# Tuning a nanobody against the methyltransferase RsmD

The target is the bacterial 16S rRNA (guanine(966)-N(2))-methyltransferase RsmD: MRVITGTARGRKLVTPEGLDTRPTTDMVKESIFSIIQFEIMGARVLDLFAGSGQLGIEALSRGAQSADFVDSDRRAITAVRQNLDSTGFADRARVYPMEAQTYLSGAAGRYDIAFLDPPYHHGLAAQALPEVAKRMESSGVIVCETQRDEELPEEVGGFRLYRTYRYGKIMLHVYRGREEEEA

The starting binder is a 124-residue nanobody: QVQLQESGGGLVQPGSSLRLSCAASGFKEIGRRDHWVRQAPGKGPEWVSSIYASSGSTNYATSVKGRFSISRDNPSKTLYLQMNSLRPEDSAVYYCARLVDLLIGGELIPVLYRGQGTQVTVSS

Residues are numbered sequentially along each chain, without an antibody numbering scheme. Every structure and binding outcome here comes from computation, and none has been measured.

On the target, the site includes hydrophobic Phe38 and Met41, with Glu39 and Gly42 beside them, where a helix runs into a loop. Arg44, Gln65, Asp112, Glu137 and Ser139 add a polar patch, while Tyr162, Arg176 and an acidic tail, Glu179 through Glu182, offer further surface. Each round mutates the current lead, the best binder so far.

## Around the target's helix and polar patch

Round 1 puts glutamine in place of Ser50 and asparagine in place of Pro110. The serine, in CDR2, only grazes target Gly42, while the proline, in CDR3, rests against target Glu39 and Arg176. The prediction is a probable impairment, so the starting design stays. The variant cannot be placed reliably on the target, which leaves the cause unclear.

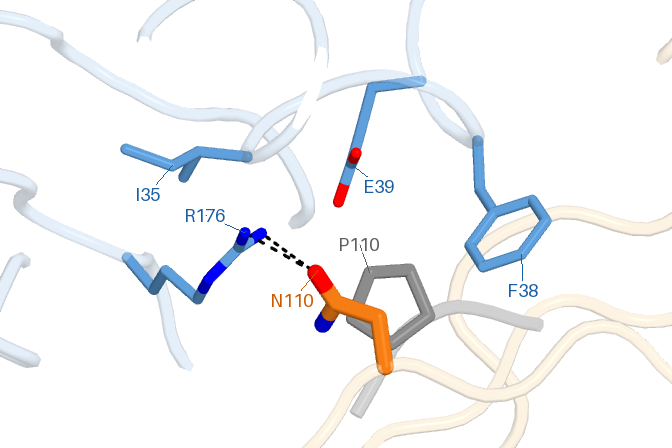
Asparagine in place of binder Pro110 near target Phe38, Glu39 and Arg176, with the old side chain gray, the new one orange and target residues blue. In every panel, a dashed line is a polar contact in that particular model; a bond that most other predictions lack is treated as absent in the text.

Round 2 tries glycine in place of Arg32 and lysine in place of Glu107. In CDR1, the arginine forms a salt bridge with target Glu39 and a hydrogen bond to the backbone of target Ser139; in CDR3, the glutamate pairs with target Arg163. This mutant is expected to bind less avidly than the current lead. The pose shifts and both new residues make only glancing contact, so the lost salt bridges may outweigh contacts gained elsewhere.

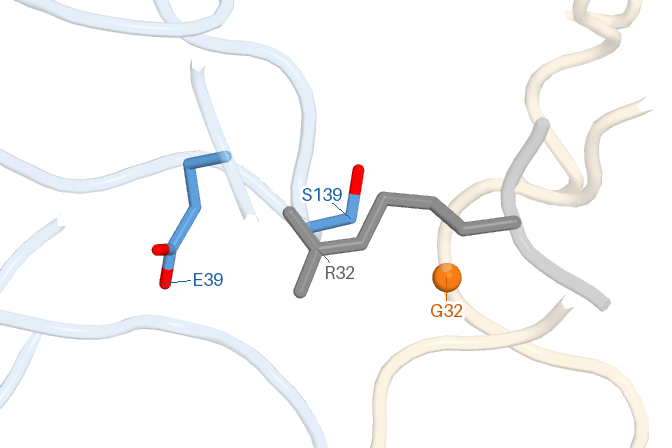
Glycine in place of binder Arg32, beside target Glu39 and Ser139.

Round 3 changes CDR2, with alanine in place of Tyr52 and aspartate in place of Asn59. The tyrosine hydrogen bonds to target Arg44 and Asp112 and lies against Glu137, while the asparagine touches target Gln65. Predicted affinity declines sharply, and no dependable pose emerges. Alanine plausibly leaves the polar patch without a partner, though the aspartate may contribute.

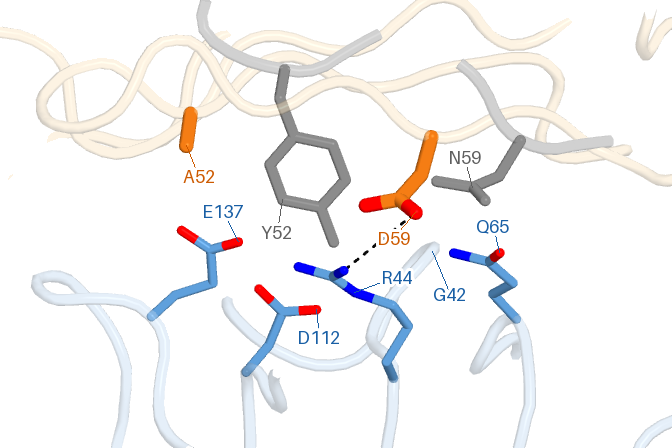
Alanine and aspartate in place of binder Tyr52 and Asn59, near target Arg44, Gln65 and Asp112.

Round 4 puts valine in place of Arg33 and glutamate in place of Tyr52. The CDR1 arginine hydrogen bonds to the target backbone at Glu39 and Met41 and forms a salt bridge with Asp112, also the tyrosine's partner. The variant is predicted to fall far short of the current lead. Its pose is uncertain, but removing a positive charge and adding a negative one near target Asp112 is likely unfavorable.

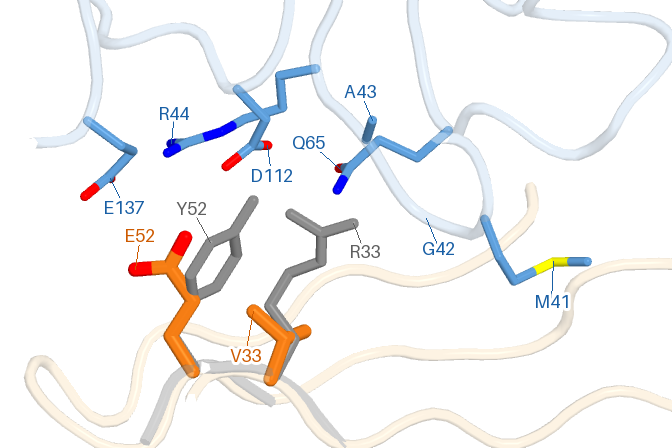
Valine and glutamate in place of binder Arg33 and Tyr52, laid onto the earlier pose near target Met41, Arg44 and Asp112.

Round 5 changes the same partners of target Asp112, with serine in place of Arg33 and arginine in place of Tyr52. The computed verdict is greatly reduced binding, with no trustworthy pose. An arginine at binder position 52 apparently cannot stand in for the original pair.

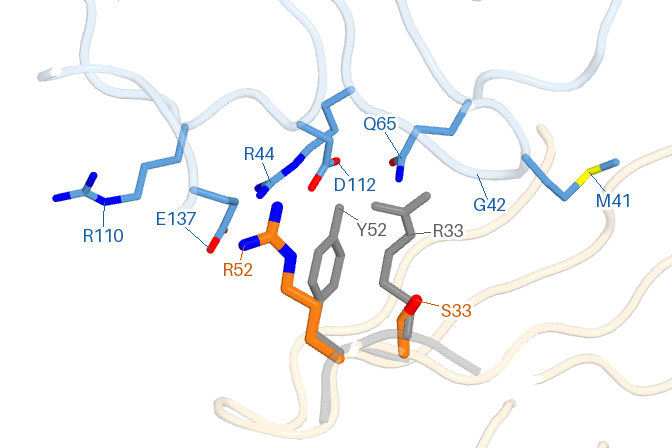
Serine and arginine in place of binder Arg33 and Tyr52, laid onto the earlier pose near target Arg44, Asp112 and Glu137.

Round 6 brings aspartate in place of Ser50 and leucine in place of Val111, residues that just brush target Gly42 and Phe38, respectively. The model points to impaired binding, and the starting design remains the current lead. There is no reliable pose to explain this, although larger side chains might crowd either spot.

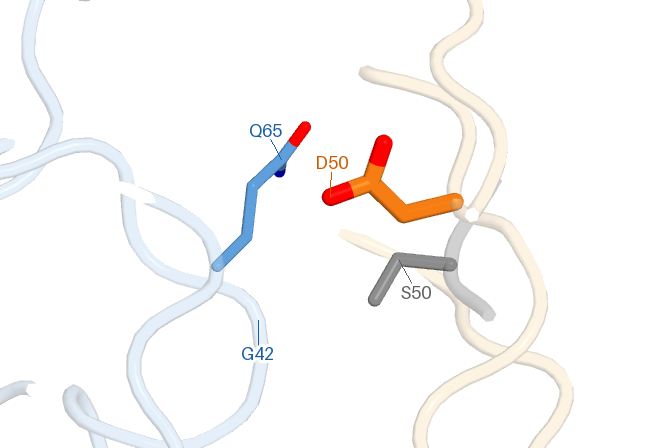
Aspartate in place of binder Ser50, near target Gly42 and Gln65.

## CDR1, CDR3 and the acidic tail

Round 7 puts serine in place of Glu29 in CDR1 and leucine in place of Asp101 in CDR3. Neither acidic residue has a steady target contact. The mutant is expected to bind more avidly and becomes the current lead.

In a shifted pose, the serine hydrogen bonds to target Glu182, and the leucine pairs with that residue backbone to backbone. Binder Phe27 and Lys28 join in, although binder Arg32 loses its salt bridge. Shedding negative charge may make the acidic tail easier to approach.

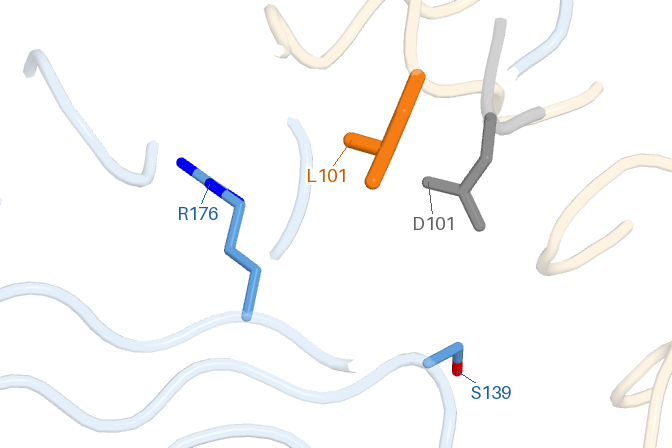
Leucine in place of binder Asp101, with target Ser139 and Arg176.

Round 8 tries glycine in place of Arg32 and valine in place of Leu99. The arginine now hydrogen bonds to the target backbone at Ser138 and Ser139, and the CDR3 leucine sits against target Phe38. Predicted affinity improves, and both mutations carry forward.

Valine keeps the Phe38 contact, glycine hardly reaches Ser139, and binder Arg33 trades a hydrogen bond to the backbone of target Ser139 for one to Met41. Having already lost its salt bridge, binder Arg32 may be cheaper to remove than in round 2, but the accompanying mutation differs too.

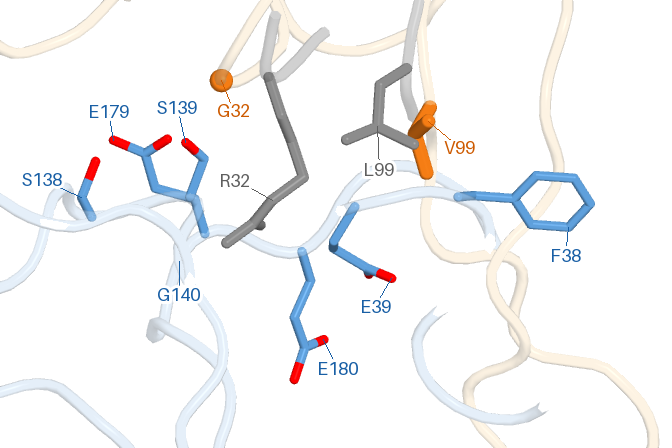
Glycine and valine in place of binder Arg32 and Leu99, near target Phe38, Ser138 and Ser139.

Round 9 puts histidine in place of Arg33 and lysine in place of Pro110. The arginine holds target Asp112 and the backbone of Glu39 and Met41, while the proline now leans on target Phe38. This pair is predicted to underperform the current lead by a wide margin, with no settled pose. Histidine, shorter and mostly neutral, probably cannot reproduce arginine's bonds, and the lysine may add its own cost.

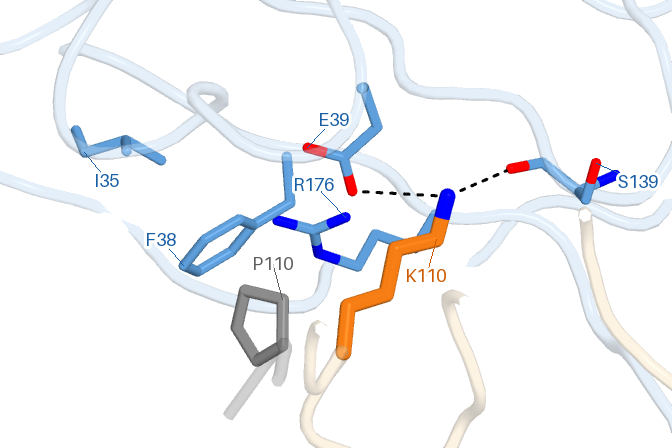
Lysine in place of binder Pro110, near target Phe38, Glu39 and Arg176.

Round 10 puts arginine back in place of Gly32, which skims target Ser139, and tyrosine in place of Leu102, which rests on target Glu182. The modelled verdict is reduced binding. The arginine gains a salt bridge with target Glu179 and the tyrosine keeps the tail contact, but hydrogen bonds vanish between binder Arg33 and target Met41 and between binder Ser54 and target Glu179. The new bridge may not repay those losses.

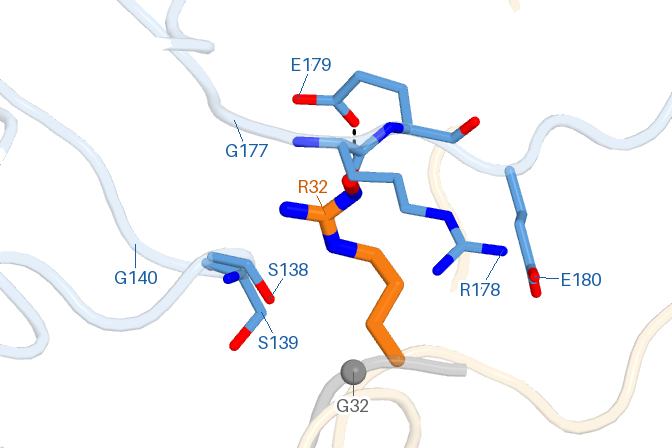
Arginine in place of binder Gly32, near target Ser139 and Glu179.

## Between the polar patch and the tail

Round 11 places histidine at two CDR2 positions, in place of Tyr52 and Ser55. The tyrosine bonds to target Arg44 and Asp112, and the serine to target Glu137. A large impairment is predicted. Disruption of these hydrogen bonds is a reasonable guess, but no clear pose confirms it, and the two effects cannot be separated.

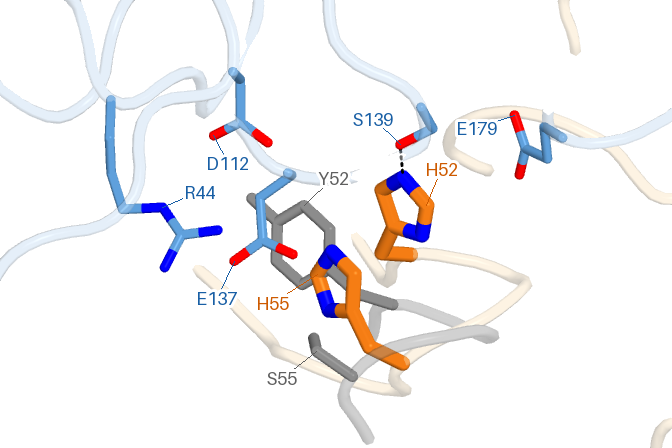
Histidines in place of binder Tyr52 and Ser55, near target Arg44, Asp112 and Glu137.

Round 12 makes one mutation, aspartate in place of Leu101, which lies against target Arg176 and bonds to the backbone of Glu182. The mutant is expected to bind about as well as the current lead, so leucine stays.

Aspartate forms a salt bridge with target Arg178, and its backbone bond moves to Glu181. The tail seems to accommodate either residue. This hints that binder Ser29 matters more to round 7's gain, though the surrounding sequence has since changed.

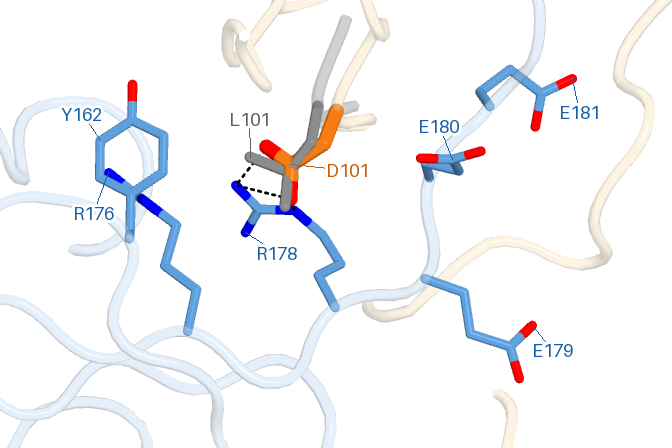
Aspartate in place of binder Leu101, near target Arg176, Arg178 and Glu181.

Round 13 tries isoleucine in place of Gly31 and tyrosine in place of Arg33. The glycine has only a faint contact with target Glu179, while the arginine links target Asp112 with the Glu39 and Met41 backbone. Computed affinity declines steeply, and the pose is unresolved. Losing the arginine's charge and hydrogen bonds is again a likely cause, though isoleucine could also strain the loop.

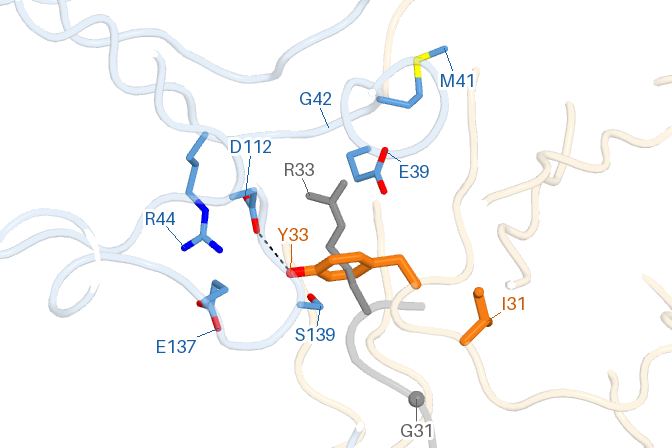
Isoleucine and tyrosine in place of binder Gly31 and Arg33, near target Glu39, Met41 and Asp112.

Round 14 combines histidine in place of Tyr52 with lysine in place of Glu107. The tyrosine contacts target Arg44, Asp112 and Glu137, and the glutamate pairs with target Arg163. The variant is predicted to outperform the current lead and takes its place.

Histidine keeps the Asp112 hydrogen bond and the Glu137 contact, while binder Ser57 and Thr58 take over bonding to target Arg44. The smaller ring may let CDR2 settle differently, which casts suspicion on the loss of binder Ser55 in round 11. The lysine sits near the like charge of target Arg163, so its contacts do not explain the gain.

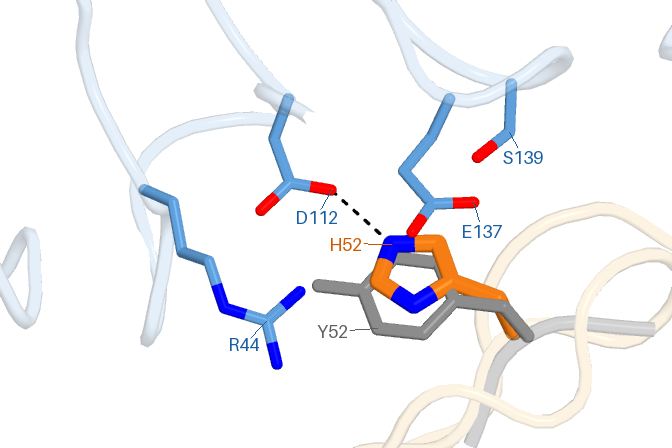
Histidine in place of binder Tyr52, beside target Arg44, Asp112 and Glu137.

## From the tail to the helix

Round 15 puts aspartate in place of Ser29, which hydrogen bonds to target Glu182, and glutamine in place of Ser50, now just within reach of target Met41. The predicted verdict is much weaker binding.

Glutamine bonds to the backbone of target Gly42, but the pose shifts, aspartate finds no steady partner, and binder Phe27 and Lys28 let go of Glu182. Repulsion from the acidic tail and added bulk at position 50 could both contribute.

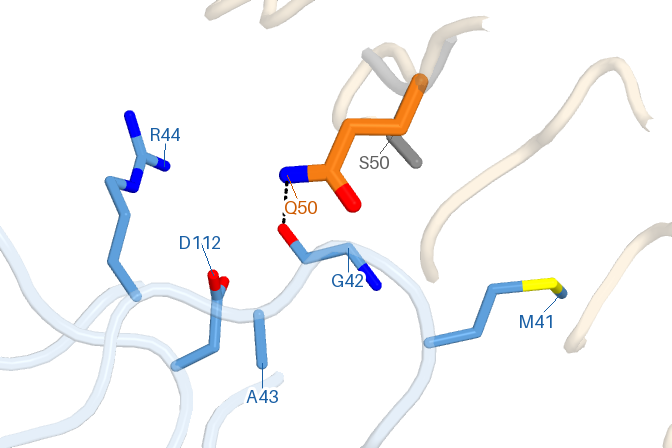
Glutamine in place of binder Ser50, near target Met41, Gly42 and Arg44.

Round 16 tries tyrosine in place of Ser29 and glutamine in place of Leu101. Both old residues bond to target Glu182, and the leucine also contacts target Arg176 and Glu180. The computed result is a probable impairment. Tyrosine makes no lasting contact, glutamine merely grazes target Glu179, and binder Val100 and Leu102 come away from Glu182. The tail may need a small partner at position 29, though this pair does not isolate that effect.

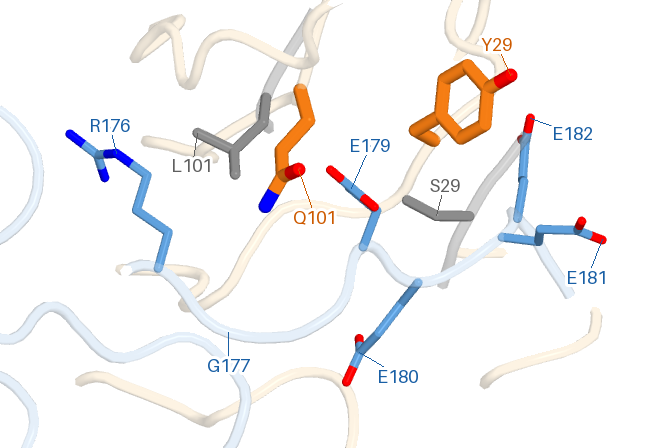
Tyrosine and glutamine in place of binder Ser29 and Leu101, near target Arg176, Glu179 and Glu182.

Round 17 puts arginine in place of Val99, which nestles against target Phe38. The mutant is expected to bind more avidly and becomes the current lead.

Arginine retains the Phe38 contact while adding salt bridges to target Glu39 and Glu179 and a hydrogen bond to the Ser139 backbone. Binder Leu103 also gains a backbone bond to the tail. The gain belongs to this lone mutation, probably because its hydrocarbon stem suits the aromatic ring and its charged tip reaches the acids, outweighing repulsion from nearby target Arg176.

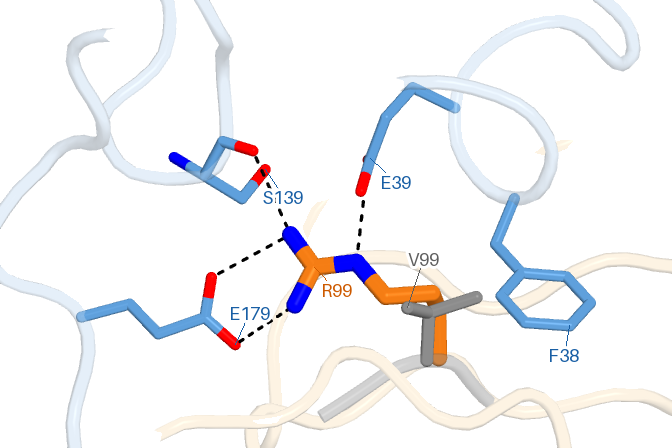
Arginine in place of binder Val99, among target Phe38, Glu39, Ser139 and Glu179.

## The whole interface

The best design of the series, predicted to bind far better than the start, is: QVQLQESGGGLVQPGSSLRLSCAASGFKSIGGRDHWVRQAPGKGPEWVSSIHASSGSTNYATSVKGRFSISRDNPSKTLYLQMNSLRPEDSAVYYCARRVLLLIGGKLIPVLYRGQGTQVTVSS

It differs from the starting binder by carrying Ser29, Gly32, His52, Arg99, Leu101 and Lys107.

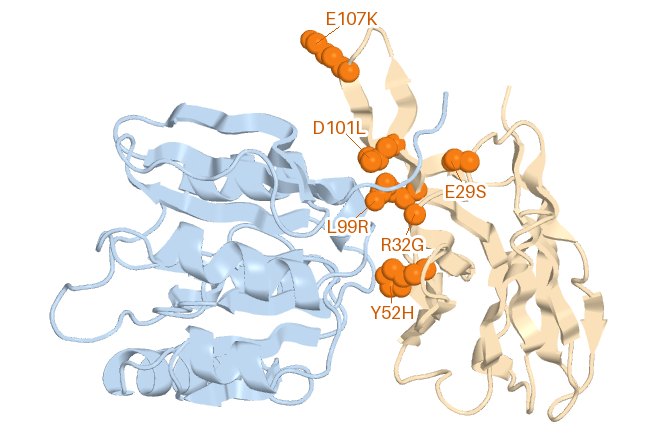
The whole final complex, with the target pale blue, the binder pale orange and side chains that differ from the start as orange spheres.

The predictions favor long, positive side chains where they can reach the target's acids. Binder Arg99 has the most direct support. Binder Arg33 appears to anchor target Asp112 and the nearby backbone: every variant lacking it fares far worse, although each carries a second mutation. Placement seems to matter, since the later designs do better with glycine than arginine at position 32.

At the polar patch, the predictions favor a ring that can hydrogen bond, histidine or tyrosine, at binder position 52, with Ser55 retained for target Glu137. Along the tail, they favor small, neutral serine at position 29 and backbone bonds from CDR3, where position 101 accepts leucine or aspartate. Binder Val37, Trp47 and Leu112 provide hydrophobic cover for target Met41 and Phe38, though none is varied here.

The changes to avoid, judging mostly from paired mutations, are replacing binder Arg33 or Pro110, enlarging Ser50, removing the ring at position 52, and presenting an acidic or bulky side chain to the tail at position 29.